# Editing an antibody Fv against a glyoxalase superfamily protein

The target is a Glyoxalase/Bleomycin resistance protein/Dioxygenase superfamily protein from Alphaproteobacteria.

Target sequence: MAPAAGYPTLRVARPANDLAALHRFYCDGAGFSELTSFDHNGYQGLILGIPEAKWHLELLREEGVRAPRCNSDEHLLVLYMPEDQLWQTAIDRMQHHGYKPVRSHNPYWDDVGMTFEDPEGYRIVFQRRAWTL

Starting heavy chain (HC) and light chain (LC), each numbered sequentially: VH: QVQLVESGGGVVQPGRSLRLSCAASGFTFSSYDMHWVRQAPGKGLEWVALITPGGVVKYYSDSVKGRFTISRDNSKNTLYLQLKSLRPDDTAVYYCVGGGRRHTNELFEHWGQGTLVTVSS VL: DIQMTQSPSSLSASIGDRVTITCRASRHISNYLNWYQHKPGRAPKLLIYEASSLQAGVPSRFSGSGSGTDFTFTISSLQPEDFATYYCQQGSSTPYAFGGGTKVDIK

Predicted starting complex, target first:
């Protein structure tokens, strides 16, 4: 059944400096697709995600503005990946592109998952389990 | 039917500039990664540059970085390559290429017939 | 950067022969490896993607195998229209790279 009317779509938006480096990290590494992009009024944006998913990441570069690095190791994007092969493919792809996992601040995320840090200090976790209430 | 038609090639002296164009039809141009690939006489294929569907991100091979600029105009279904500071070893047939990802694998699905650039004194 | 080493650089073969071409990546690229055919005066043509998947409209005598760093391309029974230069290409990350090519000539 299609999601009920009013089911929200999640956008996670954050500032960015080097869109090419981030495109490499999230698209080549994490396997996201460029869903759309824009370059308008001094803002350049990449909208990345998985086609048909109800979430996406916006990376926004503002002309003349230097975005700060992420200042917290606890600011996470977490993808729950219950299929072992899908999880392993994601980890292998990250490492093949030269991205090394980092130790998570909360060791909970290291038990069945792996954490990676993008070039601007933001972190993504590939968590090998289903999420259920 | 997908078509990619390159133009703008010719004979130029070293140090000069040239602009290549590629007219695209038969597919949704704005949804594709676009590339330039070249082949020097007697040599193999060499990837040159990539521009993402929205034109926001560009990548270049080391051999052309700083000298060539890739761009696109999605309203005109046209891809461009600006070649500056040309050298004799830039002599090649330049192909316009429509690419895309299948399971994160970038592949070169659609090719033009190429346009010849000759750099000689 | 990922270098692609393709062998042999040329070979001579007769119609009906089995032809095998190899390609090696300088680091692990999973199955992100594609194969192309290029005839003089024509545009290159995609034959195989993801190491082993046959592109639509490509004859079944063409096949590919491998994963990681070592890849093989095979023509099971060479036909007159198969005399061309063949290239592997890594699709894993920029800068994308082709192998040096293998020219398949009439013996």
């Amino acid at each position: 059944m299609a999601p009920a009317a009013g089911y929200p779509t999640l956008r996670v938006a954050r500032p960015a400096n080097d869109l090419a480096a981030l495109h490499r990290f999230y698209c080549d590494g994490a396997g996201f697709s460029e869903l759309t992009s824009f370059d308008h009024n001094g803002y350049q944006g990449l909208i990345l995600g998985i086609p048909e998913a109800k979430w996406h990441l916006e990376l926004l570069r503002e002309e003349g503005v230097r975005a700060p690095r992420c200042n917290s190791d606890e600011h996470l994007l977490v993808l729950y990946m219950p299929e072992d092969q899908l999880w392993q493919t994601a980890i292998d792809r990250m490492q093949h592109h030269g991205y090394k996992p980092v130790r998570s601040h909360n060791p909970y995320w290291d038990d069945v998952g792996m954490t990676f840090e993008d070039p601007e200090g933001y972190r993504i976790v590939f968590q090998r389990r289903a999420w259920t209430l | 039917q997908v078509q990619l038609v390159e133009s703008g090639g010719g004979v130029v002296q070293p140090g000069r500039s040239l602009r290549l164009s590629c007219a695209a039809s038969g597919f949704t141009f704005s949804s594709y990664d676009m590339h330039w690939v070249r082949q020097a006489p007697g040599k193999g294929l060499e990837w040159v540059a990539l521009i993402t569907p929205g034109g926001v991100v560009k990548y270049y091979s080391d051999s052309v970085k700083g000298r060539f600029t890739i761009s696109r105009d999605n309203s005109k279904n046209t891809l461009y390559l600006q070649l500056k500071s040309l050298r004799p070893d830039d002599t090649a047939v330049y192909y316009c290429v429509g690419g895309g990802r299948r399971h994160t694998n970038e592949l070169f699905e659609h090719w033009g017939q190429g346009t010849l650039v000759t750099v000689s004194s | 950067d990922i270098q692609m080493t393709q062998s042999p650089s040329s070979l001579s073969a007769s119609i009906g022969d089995r032809v095998t071409i190899t390609c090696r990546a300088s680091r692990h690229i999973s199955n992100y490896l594609n194969w192309y055919q290029h005839k003089p005066g024509r545009a290159p043509k995609l034959l195989i993607y993801e190491a082993s998947s046959l592109q639509a409209g490509v004859p079944s005598r063409f096949s590919g195998s491998g994963s990681g760093t070592d890849f093989t391309f095979t023509i099971s029974s060479l036909q007159p229209e198969d005399f061309a230069t063949y290239y592997c290409q890594q699709g894993s990350s920029t800068p994308y790279a082709f192998g040096g090519g293998t020219k398949v000539d009439i013996k």

All structures and binding effects described here come from computer prediction, and none has been measured in a laboratory.

## HC CDR2 and the CDR1 loops

Variant 1 is HC Val57Thr + LC Tyr32Ile. HC Val57, in CDR2, nestles against target Leu19, Ala20, His23 and Leu46, while LC Tyr32, in CDR1, grazes target Arg93 and His97. True or false: this variant is predicted to outperform the starting design in binding the target.

Result: False, it is predicted to underperform badly. The model cannot place it on the target with confidence. Threonine may fit poorly because it brings a hydroxyl to a largely nonpolar patch, but losing the tyrosine could also matter.

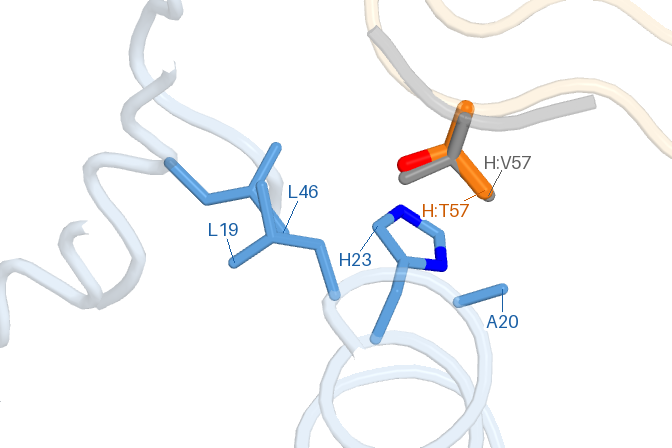
HC Val57Thr beside target Leu19, Ala20, His23 and Leu46, with the old side chain gray, the new one orange and target residues blue. These views use one predicted model apiece and draw its polar contacts as dashes; only those that persist from model to model count as bonds in the text.

Variant 2 is HC Pro53Lys + HC Val56Leu, both in CDR2. The proline only brushes target Glu34, and the valine rests on the target's strand residues Ser37 and Leu46. Is this variant predicted to bind more tightly than the starting design?

Result: Yes, more tightly, and both edits are carried forward. HC Lys53 lies against target Glu34 and hydrogen bonds to its backbone. HC Leu56 keeps the valine's partners and also reaches target Asp39, Gln44 and Gly45. Elsewhere, HC Asp33 now sits near the like charge of target Glu34, and HC Thr104 loses its packing against target Arg93. Fuller contact with the strands probably helps, though this pair alone cannot show which edit is responsible.

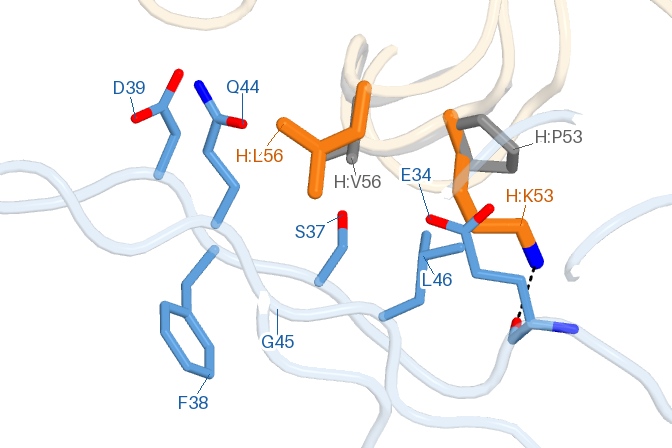
HC Pro53Lys + HC Val56Leu with target residues including Glu34, Ser37, Asp39 and Leu46.

Variant 3 is HC Asp33Glu, which lengthens the acidic CDR1 side chain lying near target Glu34. Does this edit reduce predicted binding?

Result: No, predicted binding holds about level, and the edit is not kept. HC Glu33 makes faint contact with target His23, HC Lys53 gains a backbone hydrogen bond to target Glu34, and HC Thr104 meets target Arg93 again. The edit preserves the negative charge, which may be why these rearrangements amount to little.

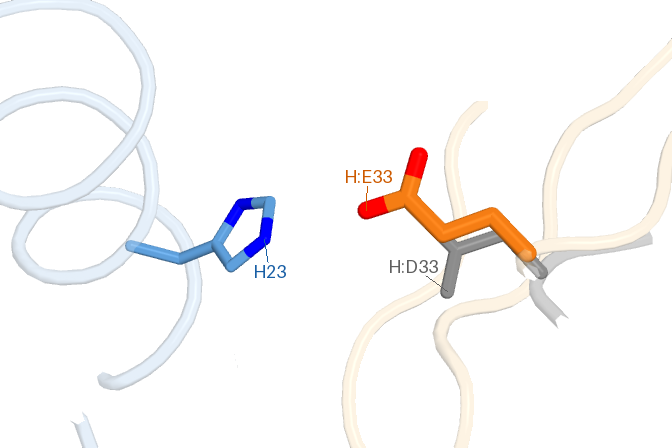
HC Asp33Glu with target His23.

Variant 4 is HC Thr52Ser + HC Leu56Phe, in CDR2. The threonine leans on target His23, and the leucine covers target Ser37, Asp39, Gln44, Gly45 and Leu46. Would these edits be a step backward in the model?

Result: Yes, predicted binding worsens sharply, and no reliable complex emerges. A rigid aromatic ring may be too bulky for the strand surface, or serine may lack a methyl group needed beside target His23. The two effects cannot be separated here.

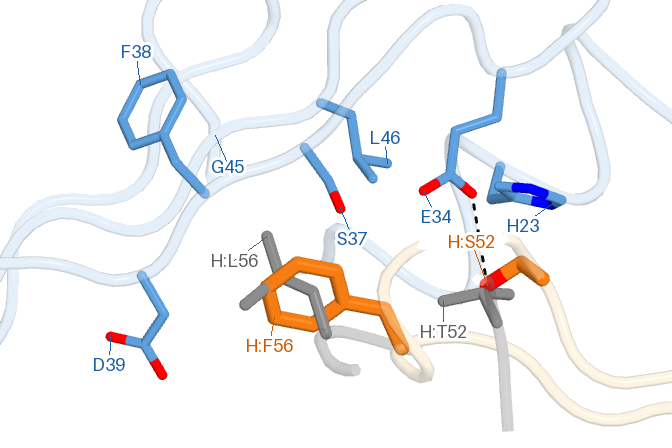
HC Thr52Ser + HC Leu56Phe with target residues including His23, Ser37, Asp39 and Leu46.

## Around LC CDR1

Variant 5 is LC Ser30Asp, which puts a negative charge where the serine has no consistent contact with the target. True or false: this variant is predicted to outperform the best design so far.

Result: False, it is predicted to underperform by a wide margin. Its placement on the target is uncertain, and no lost serine contact explains the drop. The carboxylate might disturb the loop's shape or its electrostatic surroundings.

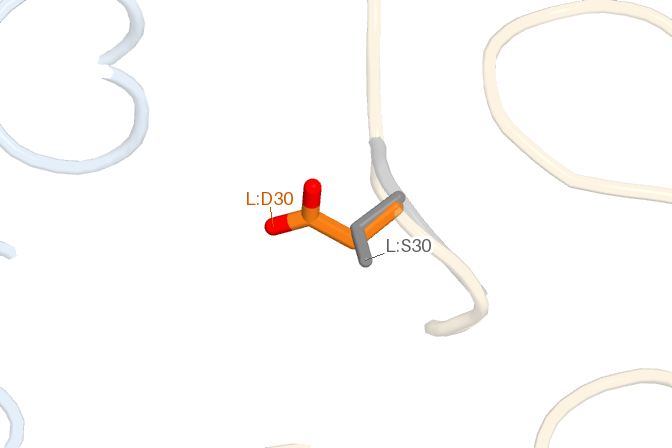
LC Ser30Asp overlaid on the earlier design's pose, with no target residue near enough to draw.

Variant 6 is LC Ser30Asp + LC Tyr32Phe. The serine has no regular partner, and the tyrosine, whose hydroxyl is removed, lightly touches target Arg93. Is this variant expected to bind more tightly than the best design so far?

Result: No, it is expected to bind far less tightly, again without a dependable binding arrangement. Since LC Ser30Asp does great harm alone, all that can be said of the phenylalanine is that it fails to rescue it.

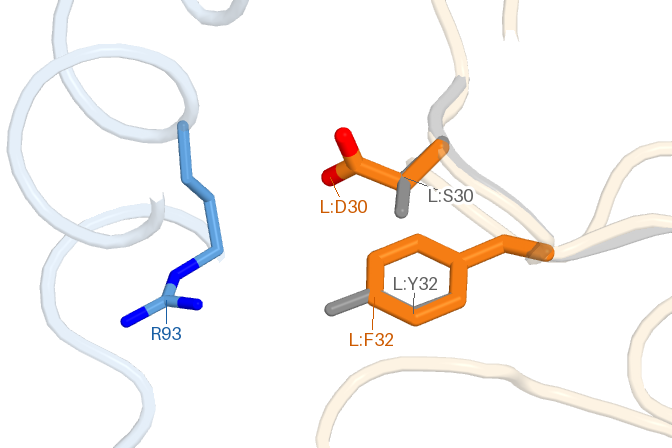
LC Ser30Asp + LC Tyr32Phe overlaid on the earlier design's pose, with target Arg93.

Variant 7 is HC Asp33Glu + LC Ser30Asp. It alters both the aspartate near target Glu34 and the serine that lacks a lasting target contact. Does this combination reduce predicted binding?

Result: Yes, it reduces it greatly. LC Asp30 now rests against target His96 and hydrogen bonds to it, but the antibody shifts and HC Lys53 loses its packing against target Glu34. Variants 3 and 5 point to the LC edit as the likely cause. A new hydrogen bond is evidently no guarantee of a better interface overall.

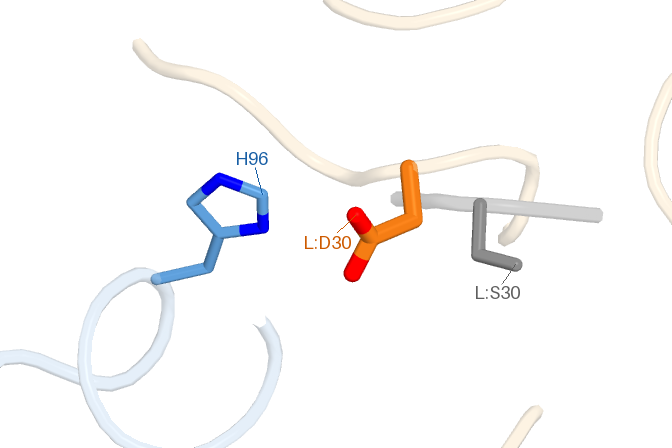
LC Ser30Asp with target His96.

## The CDR3 loops and the target's helices

Variant 8 is HC Gly100Ile. It places a branched, nonpolar side chain in CDR3, where the glycine makes no persistent target contact. Would this be a step backward for predicted binding?

Result: No, it is a predicted step forward, and the edit joins the best design so far. The isoleucine has no regular target partner either, but HC Thr104 and LC Tyr32 both settle against target Arg93. The benefit is probably indirect: replacing a flexible glycine may steady the loop and position nearby residues.

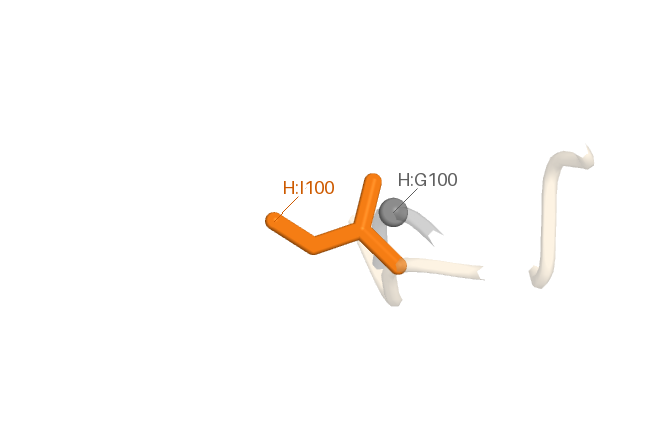
HC Gly100Ile, with no target residue close enough to be shown.

Variant 9 is LC Thr94Gln, in CDR3. The threonine hydrogen bonds to target Arg24 through both its backbone and its side chain. True or false: this variant would outperform the best design so far in modelled binding.

Result: False, it falls far short in the model. The glutamine only skims target Arg24, and LC Ser92 loses a hydrogen bond to target His97. Glutamine is polar too, but its amide probably sits too far from the backbone to stand in for threonine's hydroxyl.

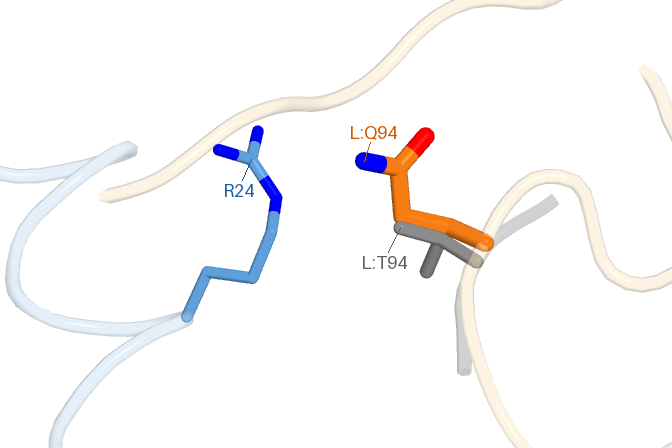
LC Thr94Gln with target Arg24.

Variant 10 is HC Gly54Asp + HC Arg101Gly. The CDR2 glycine makes a backbone hydrogen bond to target Glu34. The CDR3 arginine forms a salt bridge with target Asp28 and a hydrogen bond to the backbone of target Cys27. Is this variant predicted to bind more tightly than the best design so far?

Result: No, far less tightly, and the model finds no convincing way to seat it. Either edit could be to blame, since one brings an acid toward target Glu34 and the other removes the charged partner of target Asp28.

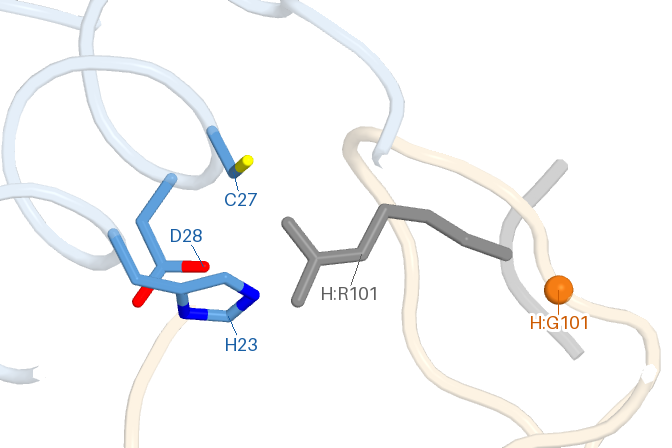
HC Arg101Gly overlaid on the earlier design's pose, with target His23, Cys27 and Asp28.

Variant 11 is LC Arg27Asp. It reverses the charge of a CDR1 residue that hydrogen bonds to the backbone of target His96. Does this edit reduce computed binding?

Result: Yes, it reduces it. The aspartate finds no stable partner on the target, and new packing of HC Leu56 and HC Val57 against target Leu46 does not compensate. A likely reason is that a short carboxylate cannot donate the hydrogen bond that arginine offers a backbone carbonyl.

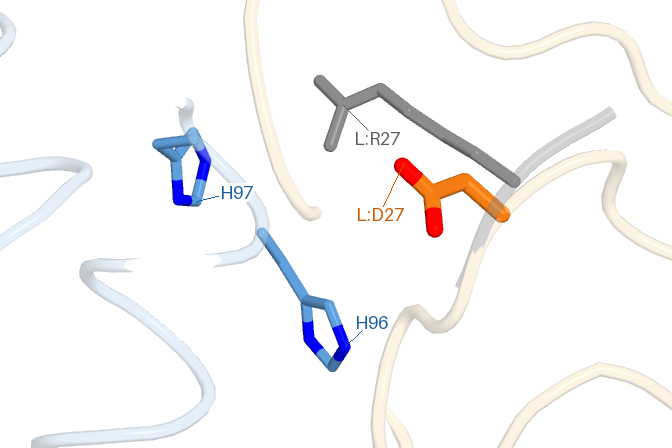
LC Arg27Asp with target His96 and His97.

Variant 12 is HC Arg101Tyr. An uncharged aromatic side chain replaces the arginine that engages target Cys27 and Asp28. Would the model count this as a step backward?

Result: Yes, predicted binding worsens greatly, leaving no trustworthy complex to inspect. Tyrosine can donate a hydrogen bond but cannot form a salt bridge, which suggests that positive charge matters opposite target Asp28.

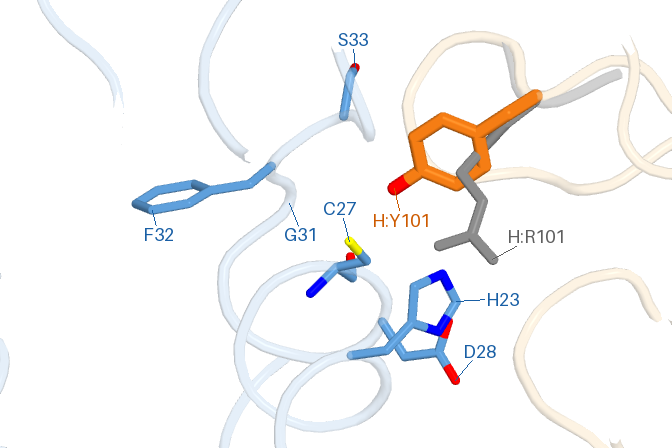
HC Arg101Tyr overlaid on the earlier design's pose, with target residues including Cys27, Asp28 and Gly31.

## The target's strands

Variant 13 is HC Leu56Val, restoring the starting residue. In the best design so far, the leucine lies across target Ser37, Asp39, Gln44 and Gly45. True or false: this variant is predicted to outperform that design.

Result: False, the two are predicted to roughly tie, so leucine stays. The valine contacts target Ser37 and Leu46, and HC Val57 also picks up target Leu46. Either aliphatic residue seems adequate. This hints that HC Pro53Lys drives the gain in variant 2, although the design has since acquired HC Ile100.

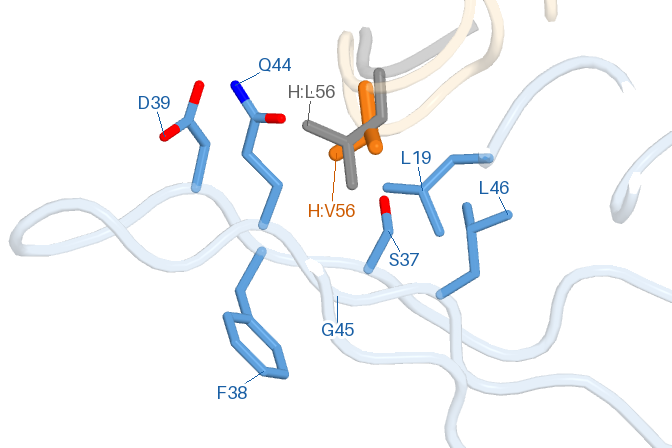
HC Leu56Val with target residues including Ser37, Asp39, Gln44, Gly45 and Leu46.

## The surface around target Arg24, Asp28 and His97

Variant 14 is LC Ser93Asn. This CDR3 serine makes only glancing contact with target Arg24, Asp28 and His97. Is the variant expected to bind more tightly than the best design so far?

Result: No, it is expected to bind less tightly. The asparagine presses against target His97, while HC Leu56 gains contact with target Leu46 and HC Thr104 with target Gly31. These added contacts do not explain the decline, though a larger side chain may sit less comfortably in the loop.

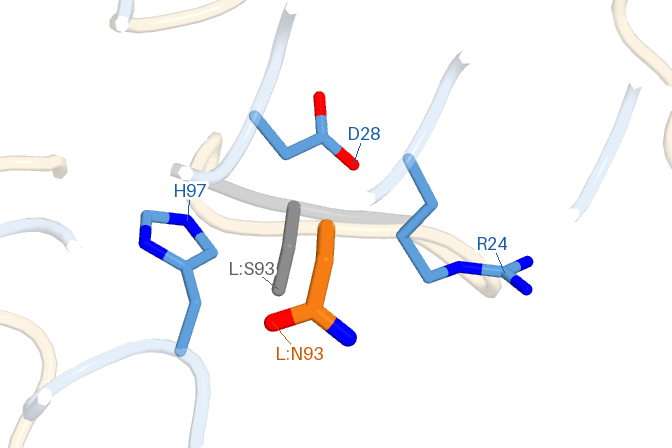
LC Ser93Asn with target Arg24, Asp28 and His97.

Variant 15 is LC Thr94Ser. It removes a methyl group from the residue whose backbone and hydroxyl both hydrogen bond to target Arg24. Does this edit reduce predicted binding?

Result: No, it increases it, and the edit is carried forward. Serine keeps the same hydrogen bonds, so the contacts alone do not account for the gain. Taken with variant 9, this suggests that a short, hydroxyl-bearing side chain suits the position, perhaps fitting more easily without the methyl.

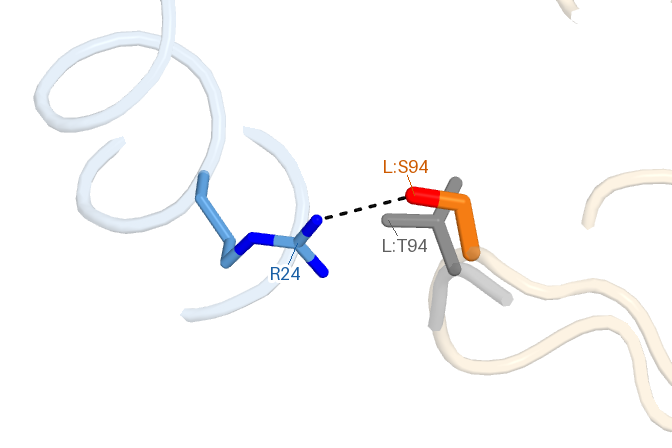
LC Thr94Ser with target Arg24.

Variant 16 is HC Thr104Asn + LC Ser93Tyr, editing both CDR3 loops. The threonine grazes target Cys27, Asp28, Gly31 and Arg93, and the serine brushes target Arg24, Asp28 and His97. Would this pair be a step backward in the model?

Result: Yes, predicted binding worsens steeply. HC Asn104 rests on target Gly31, and LC Tyr93 spreads over target Asp28, Arg93, His96 and His97. However, LC Ser92 loses its hydrogen bonds to target His97, and HC Tyr59 trades packing against target Ala20 for new contacts with target His23 and Arg24. The added ring may crowd out its neighbor's polar contacts, although the HC edit could share the blame.

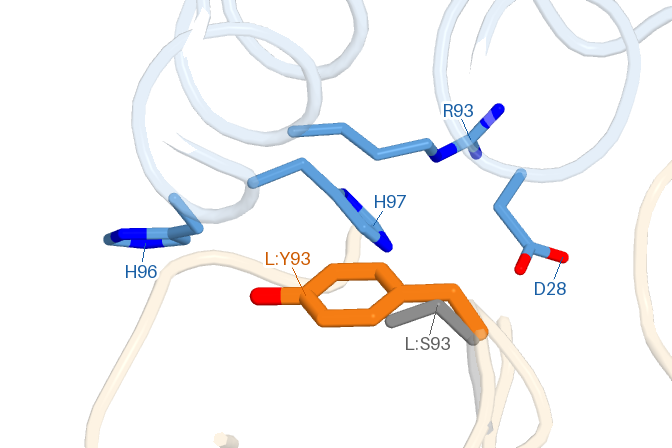
LC Ser93Tyr with target Asp28, Arg93, His96 and His97, the earlier binder overlaid on the new pose.

Variant 17 is HC Arg101Phe. A nonpolar ring replaces the arginine that pairs with target Asp28 and bonds to the backbone of target Cys27. True or false: this variant is predicted to outperform the best design so far.

Result: False, it is predicted to underperform heavily, and its position on the target is unresolved. Phenylalanine's side chain can make neither polar interaction. As with tyrosine, bulk appears to be no substitute for arginine's charge and reach.

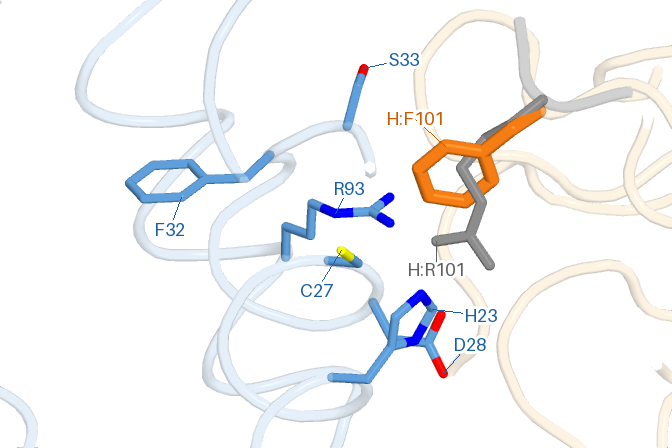
HC Arg101Phe with target residues including Cys27, Asp28 and Phe32.

## The whole interface

The best design overall is variant 15, which carries HC Pro53Lys + HC Val56Leu + HC Gly100Ile + LC Thr94Ser. It is predicted to bind far better than the starting design, and its interface is modelled with confidence.

Final sequences: VH: QVQLVESGGGVVQPGRSLRLSCAASGFTFSSYDMHWVRQAPGKGLEWVALITKGGLVKYYSDSVKGRFTISRDNSKNTLYLQLKSLRPDDTAVYYCVGGIRRHTNELFEHWGQGTLVTVSS VL: DIQMTQSPSSLSASIGDRVTITCRASRHISNYLNWYQHKPGRAPKLLIYEASSLQAGVPSRFSGSGSGTDFTFTISSLQPEDFATYYCQQGSSSPYAFGGGTKVDIK

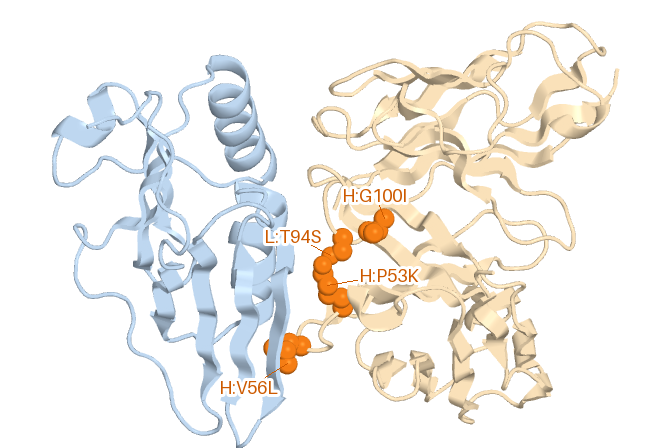
The whole final complex, with the target pale blue, the binder pale orange and side chains that differ from the start as orange spheres.

Along the target's helices, the predictions favor well-placed polar groups. The clearest preferences are arginine at HC 101 for target Asp28, a small hydroxyl residue at LC 94 for target Arg24, and arginine over aspartate at LC 27 for the backbone of target His96. LC His28, Tyr32 and Ser92 add hydrogen bonds to target His96, Arg93 and His97, respectively, while HC Thr52, Val57 and Tyr59 surround target His23. None of these supporting residues is tested by an edit of its own.

At the strands, the favored design sets HC Lys53 and the backbone of HC Gly54 against target Glu34, with either leucine or valine serving at HC 56. Isoleucine is preferred to glycine at HC 100, apparently as support for the loop.

The predictions argue against aromatic residues at HC 101, aspartate at LC 27 or LC 30, glutamine at LC 94, and enlarging LC Ser93. Serine at HC 52, aspartate at HC 54, phenylalanine at HC 56 and threonine at HC 57 are also suspect, though each appears only alongside another edit. Overall, the predictions favor preserving the salt bridge and hydrogen bonds to the helices over adding contact at their expense.